The chemical problem at this site is to cover the exposed hydrophobic side chains of a helix and its neighboring loops while also satisfying the polar and charged groups among them. The target is a DNA binding HTH domain-containing protein from Sorangium cellulosum, and the binder is a nanobody. All structures and effects here are computed rather than measured, with each outcome resting on how a prediction model rates the interface.

Target sequence: MGGMGETSPGRAPPPPPPSSDRRVETSLDAHKASERERILVALSSCNWNRVKAAQVVGLPRRTFYRRLKEYGIQ

Starting nanobody: QVQLQESGGGSVQAGGSLKLSCAASGRNFVILNMGWFRQAPGQDREFVATISLGGGTDYADSVKGRFTISRDNAKNTGYLQMNSLKPEDTAVYYCAAIALLLGEGHYAELYWGQGTQVTVSS

Predicted starting complex, target first:
């Protein structure tokens, strides 16, 4: 049940925190929750340098930016 | 969980200054990274500045030399000093923080403030 509601870039911050424990979600939702956390850790360690963070998580830059939008991170 | 409360927004004439604050509150957390983003009407949200736990900073090119980000770790509060403001700086400014939550099993989470309006008139 990952948050897949973002429809365009530049929107206001995402809605409220997860309504349920992400660890009880489906296998796809568990993967997305784990990926989202890895992205946040990478952004923190790279001081929000998105190009470097993409390299740290091992995603192509275009895919990384799409994930930022999908996960409400921008 | 963590809550972020922004303050310090307002209206100022071009060339003026404002200082924004972002206070983080909650239990059992460490702010790993704190930053400011802004969004003008009809535009995408734009990165402004960021500061790491260790004090490293980075800035958008459009604000370098005019804006200074800082943090007071004892107060869990970040600041954005904005000098030499221009009408182009008019936007809603959002504080964001990546926090490590220290409950059972540590994990990182992103928190956003509600935003504070900054208006710079010529």
């Amino acid at each position: 049940m990952g948050g897949m509601g973002e429809t365009s870039p530049g929107r206001a911050p995402p809605p409220p925190p997860p309504s349920s424990d992400r660890r009880v979600e489906t296998s796809l939702d568990a993967h997305k929750a784990s990926e989202r956390e890895r992205i946040l850790v990478a952004l923190s360690s790279c001081n929000w340098n998105r190009v470097k963070a993409a390299q740290v998580v091992g995603l192509p830059r275009r895919t990384f930016y799409r994930r930022l939008k999908e996960y409400g991170i921008q | 969980q963590v809550q972020l409360q922004e303050s310090g927004g307002g209206s100022v004439q071009a060339g003026g200054s404002l200082k924004l604050s972002c206070a983080a509150s909650g239990r059992n957390f460490v702010i790993l990274n704190m930053g400011w983003f802004r969004q003008a009407p009809g535009q995408d949200r734009e990165f402004v500045a960021t500061i790491s736990l260790g004090g490293g900073t980075d800035y958008a090119d459009s604000v370098k030399g005019r804006f200074t980000i800082s943090r007071d770790n004892a107060k869990n509060t970040g600041y954005l000093q904005m000098n030499s403001l221009k009408p182009e700086d008019t936007a809603v400014y959002y504080c964001a923080a990546i926090a490590l939550l220290l409950g059972e099993g540590h994990y990182a989470e992103l928190y956003w403030g509600q935003g504070t309006q900054v208006t710079v008139s010529s």

Numbering runs sequentially along each chain, not by an antibody scheme. Each variant is built on, and compared with, the best design so far, called the baseline.

## Variant 1: G56S+D58P+L110I

G56S+D58P+L110I is predicted to bind far worse. In the baseline's CDR2, G56 makes a backbone hydrogen bond to target N47 and D58 grazes the same residue, while L110 in CDR3 rests against target L40, W48 and I73. The variant cannot be placed reliably, so backbone strain from proline and a poor fit of the beta-branched isoleucine are only possibilities.

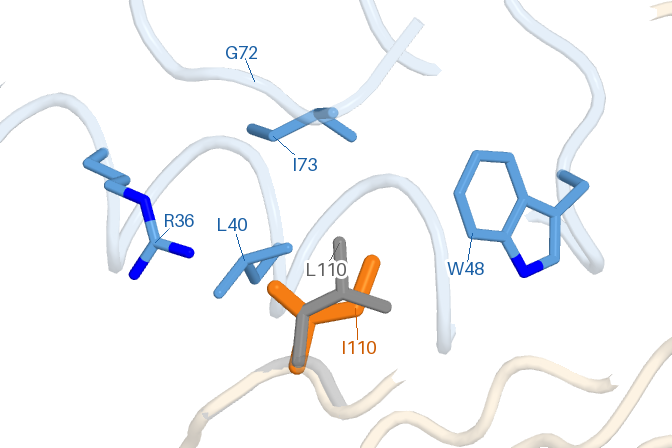
L110I overlaid on the baseline pose, with the old side chain gray, the new one orange, and target residues including L40, W48 and I73 blue. Dashes in these pictures mark polar contacts in a single prediction; some don't hold up in repeat predictions, and the text doesn't count them.

## Variant 2: T50L+I51Y+E109I

With T50L+I51Y+E109I, predicted affinity decreases sharply. Baseline T50 in CDR2 hydrogen-bonds to target N47 and lies against N47 and W48, its neighbor I51 hardly reaches the target, and CDR3's E109 forms a salt bridge with target R36. No dependable pose emerges, but replacing two polar partners with hydrocarbon plausibly costs both interactions.

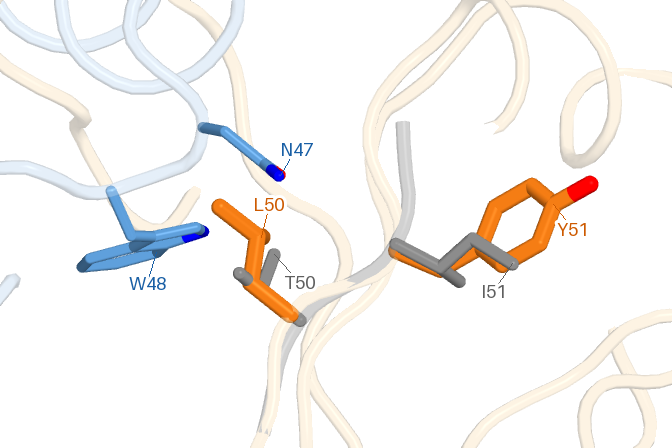
T50L+I51Y overlaid on the baseline pose beside target N47 and W48.

## Variant 3: L110Y

L110Y alone is predicted to be very harmful. The binder's leucine fits among target L40, W48 and I73, and with tyrosine the docking becomes uncertain. A longer, rigid ring tipped with a hydroxyl probably does not suit this nonpolar patch.

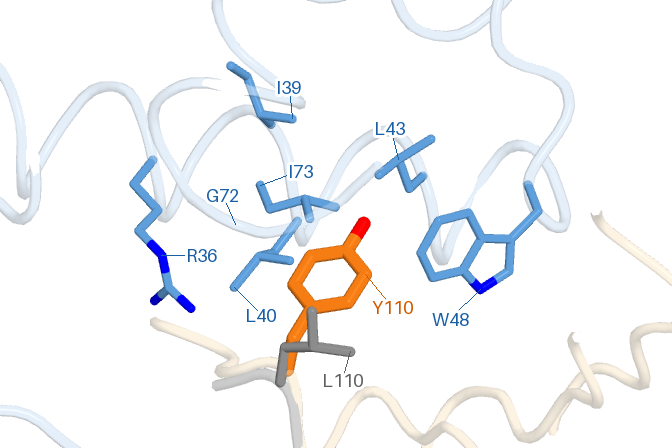
L110Y superimposed on the baseline pose near target L40, W48 and I73.

## Variant 4: S52T+I98G

Predicted binding is greatly reduced by S52T+I98G. In the baseline, S52 of CDR2 only brushes target N47, whereas I98 of CDR3 contacts target L40, L43, S44 and W48. Glycine has no side chain to cover that surface, making it the likelier cause, though the edits are not separated and the variant's pose is unresolved.

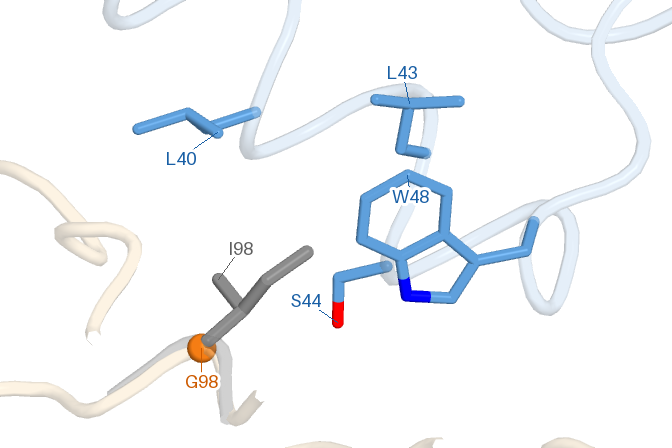
I98G overlaid on the baseline pose with target L40, L43, S44 and W48.

## Variant 5: G56E+L101I+A108F

G56E+L101I+A108F is predicted to boost binding and becomes the baseline. In CDR3, F108 keeps alanine's backbone hydrogen bond to target E37 and adds packing against target L40, V41 and S44. Binder E56 retains the backbone bond to target N47, and position 101 has no consistent contact before or after.

As the pose shifts, N33 in the binder's CDR1 gains hydrogen bonds to target S44 and contact with W48, while binder I98 loses target L40. A phenyl ring covering exposed helix surface is an appealing explanation, but no variant isolates it.

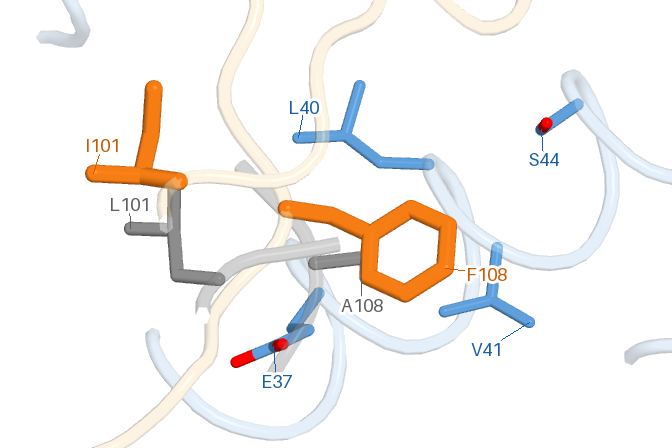
A108F+L101I shown with target E37, L40, V41 and S44.

## Variant 6: N33R+I98F

N33R+I98F is predicted to diminish binding severely. Baseline N33 hydrogen-bonds to target S44 and N47, and both it and binder I98 lie against target S44 and W48. Two larger side chains may overcrowd this shared space, although there is no trustworthy pose to confirm it.

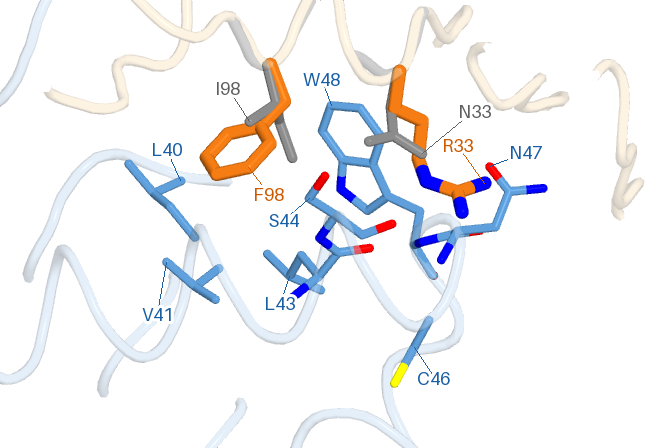
N33R+I98F overlaid on the baseline pose around target L43, S44, N47 and W48.

## Variant 7: D58K

For D58K, predicted affinity decreases steeply, and the nanobody no longer docks convincingly. The original aspartate only grazes target N47, so lost contacts do not explain the size of the effect. Lysine's length or positive charge may be unwelcome here, with target K52 nearby.

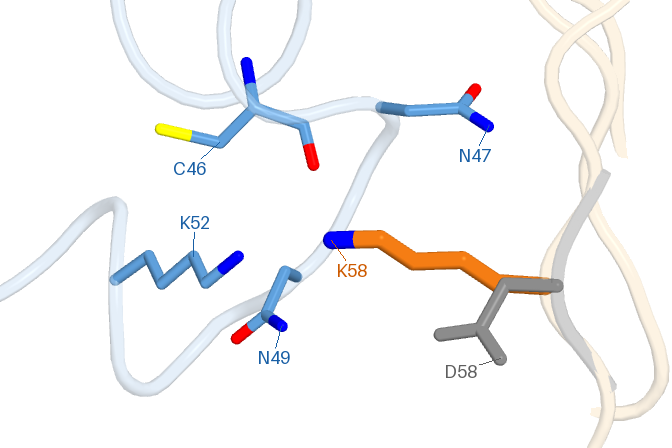
D58K superimposed on the baseline pose near target N47, N49 and K52.

## Variant 8: S52L+E56T+I98K

The S52L+E56T+I98K variant is predicted to bind much worse. Binder S52 and E56 both make backbone hydrogen bonds to target N47 in this baseline, and I98 covers target L43, S44 and W48. The new contacts are uncertain, but burying a lysine charge should be costly, and the CDR2 edits could also disturb their loop.

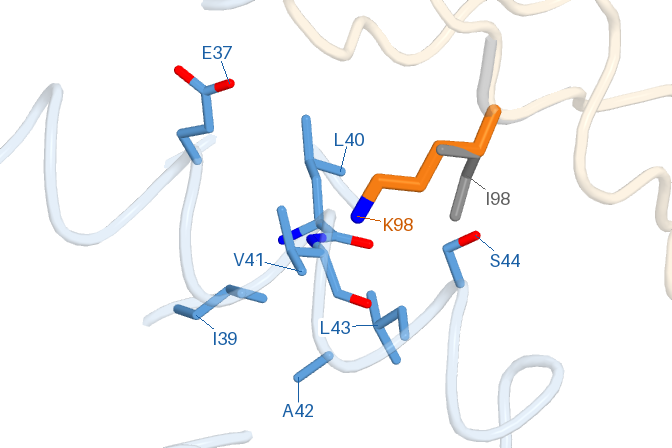
I98K overlaid on the baseline pose against target L40, L43 and S44.

## Variant 9: I98T+L110W

I98T+L110W is predicted to be strongly harmful, leaving no credible binding pose. Both original side chains touch target W48 and the hydrophobic residues around it. Threonine probably offers too little nonpolar surface and tryptophan too much bulk, though either change could dominate.

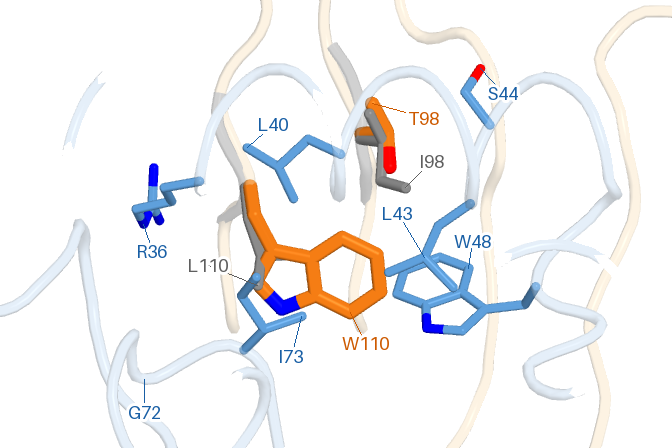
I98T+L110W overlaid on the baseline pose with target L40, L43, W48 and I73.

## Variant 10: T50A+F108D

After T50A+F108D, predicted binding is heavily reduced. Alanine lacks the hydroxyl that binder T50 can offer target N47, and aspartate puts a charge where binder F108 covers target L40, V41 and S44, close to the acidic E37. Either could account for the loss, and the variant's placement is too doubtful to tell.

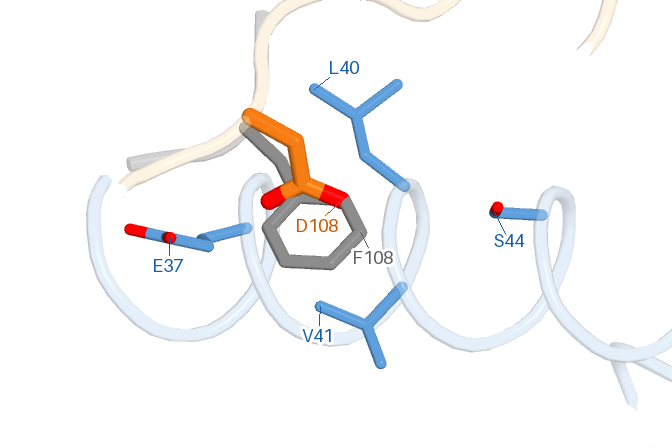
F108D superimposed on the baseline pose beside target E37, L40, V41 and S44.

## Variant 11: L32V+L110N

L32V+L110N is predicted to diminish binding greatly, and no settled pose results. Binder L32 in CDR1 makes only glancing contact with target S44 in the baseline. Suspicion therefore falls mainly on L110N, which would put a polar amide against target L40, W48 and I73.

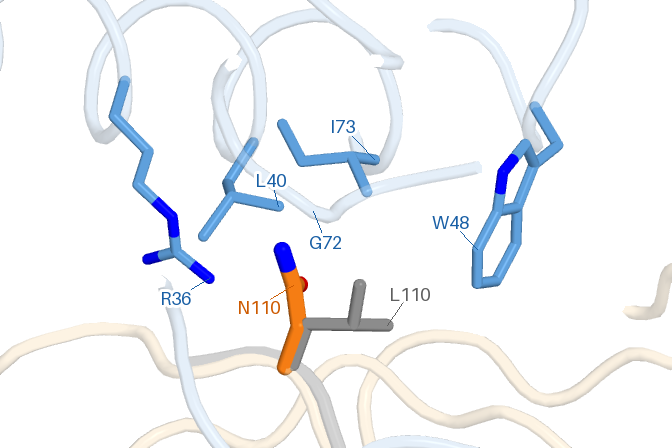
L110N overlaid on the baseline pose among target L40, W48 and I73.

## Variant 12: T50S+E109V

Predicted affinity decreases markedly with T50S+E109V. Serine keeps a hydroxyl that could still bond to target N47, but valine cannot reproduce the salt bridge from binder E109 to target R36. That makes E109V the more plausible cause, an inference from chemistry since the pose is unreliable.

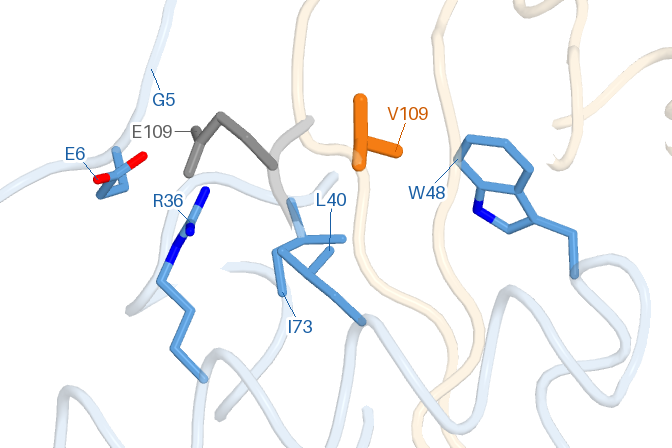
E109V overlaid on the baseline pose near target R36 and L40.

## Variant 13: D58N

D58N is predicted to be helpful and is carried into the baseline. Where aspartate merely brushes target N47, asparagine hydrogen-bonds to its backbone. The amide is about the same size but neutral and able to donate a hydrogen bond, which likely suits this loop better.

The pose also adjusts. In the binder's framework, F47 now meets target W48 and W112 bonds to the backbone of target G72, while binder N33 and A96 lose their contact with W48.

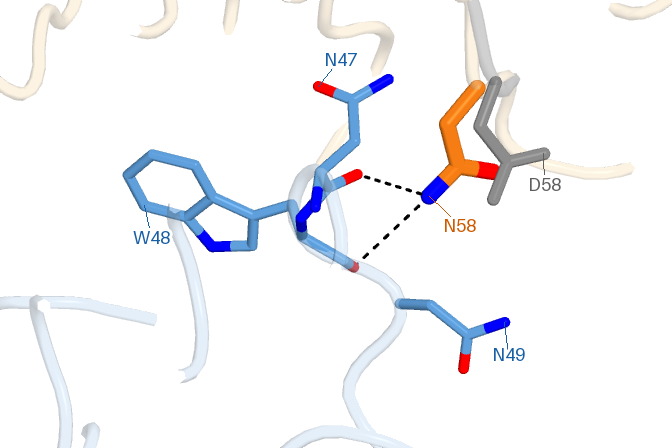
D58N beside target N47, W48 and N49, with the previous binder overlaid on the new pose.

## Variant 14: E109W

E109W is predicted to bind worse. The salt bridge to target R36 disappears, the pose moves, and the tryptophan only skims target R36 and L40. The large ring apparently buries too little surface to repay the lost charge pair.

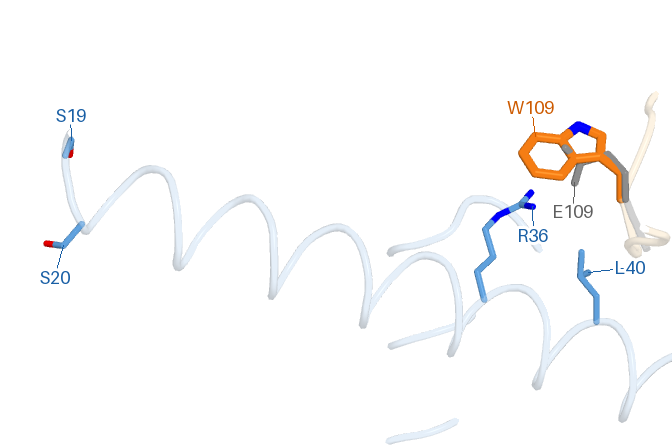
E109W shown with target R36 and L40.

## Variant 15: N28G+T50S

Predicted binding is improved by N28G+T50S, and both edits join the baseline. Position 28 in CDR1 has no persistent target contact either way. Like threonine, binder S50 hydrogen-bonds to target N47, including its backbone, and rests against W48. In the shifted pose, binder N33 and A96 regain target W48, and binder S52 settles against target N47.

Dropping a methyl group may allow a closer fit, or glycine may relax CDR1. The result also supports suspecting E109V in variant 12, although that baseline lacks D58N.

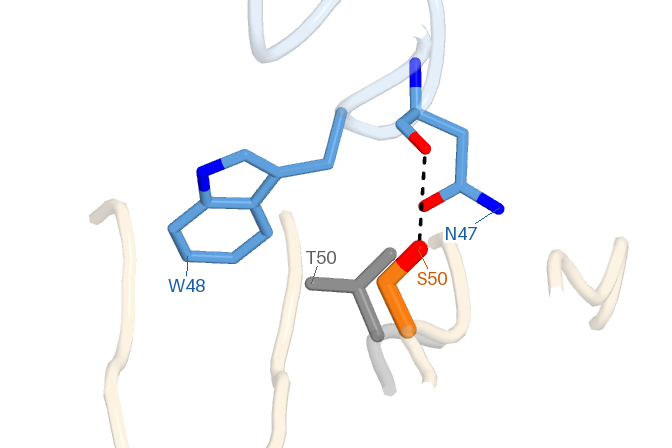
T50S next to target N47 and W48.

## Variant 16: G35S+A97V+Y107E

With G35S+A97V+Y107E, predicted affinity decreases. Binder S35 turns glycine's faint contact with target W48 into a hydrogen bond, V97 loses alanine's slight touch on W48, and position 107 still only grazes target E37.

Elsewhere, binder N33 trades its hydrogen bonds to target S44 and its packing against W48 for a hydrogen bond to W48. Binder N58 and F108 gain contact with target N47 and E37, respectively. The losses at N33 may outweigh these additions, but no single edit can be blamed.

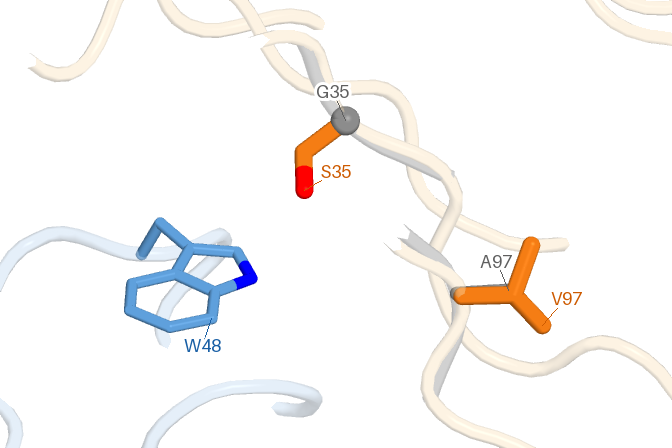
G35S+A97V near target W48, with the previous binder overlaid on the new pose.

## What this target wants

The best design is variant 15, which carries N28G+T50S+G56E+D58N+L101I+A108F. It is predicted to bind far better than the start, with a confidently modelled interface.

Final nanobody: QVQLQESGGGSVQAGGSLKLSCAASGRGFVILNMGWFRQAPGQDREFVASISLGGETNYADSVKGRFTISRDNAKNTGYLQMNSLKPEDTAVYYCAAIALILGEGHYFELYWGQGTQVTVSS

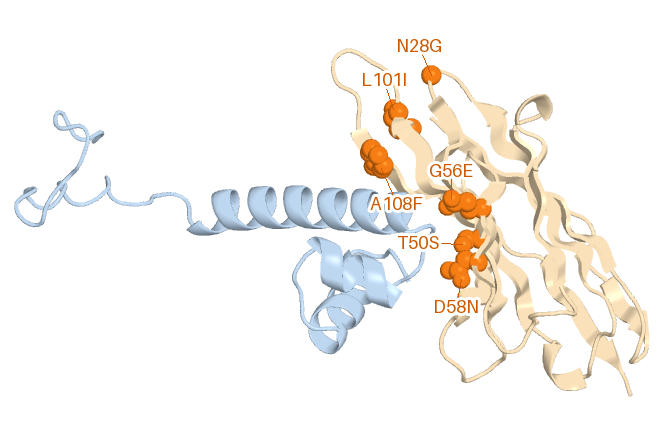
The whole final complex, with the target pale blue, the binder pale orange, and side chains that differ from the start as orange spheres.

The predictions favor compact, neutral hydrogen-bonding side chains around target N47: asparagine at binder positions 33 and 58 and a small hydroxyl residue at 50, supported by backbone bonds from 52 and 56. For target W48 and the adjoining helix, they favor fitted hydrophobic residues, with isoleucine at binder position 98, leucine at 110, and phenylalanine at 108 lying across target L40 and V41. Binder F37, F47 and A96 add further cover for W48. Acidic residues complete the modelled interface, with binder E109 pairing with target R36 and binder D44 with target K69.

The same predictions argue against lysine at binder position 58, giving up the acid at 109, or putting a larger ring at 110. Combined edits also cast doubt on shrinking, enlarging or charging position 98, and on polar residues at 108 or 110. Above all, they favor side chains matched in size and polarity to their patch of the target, since extra bulk or an extra hydrogen bond can accompany a loss in predicted binding.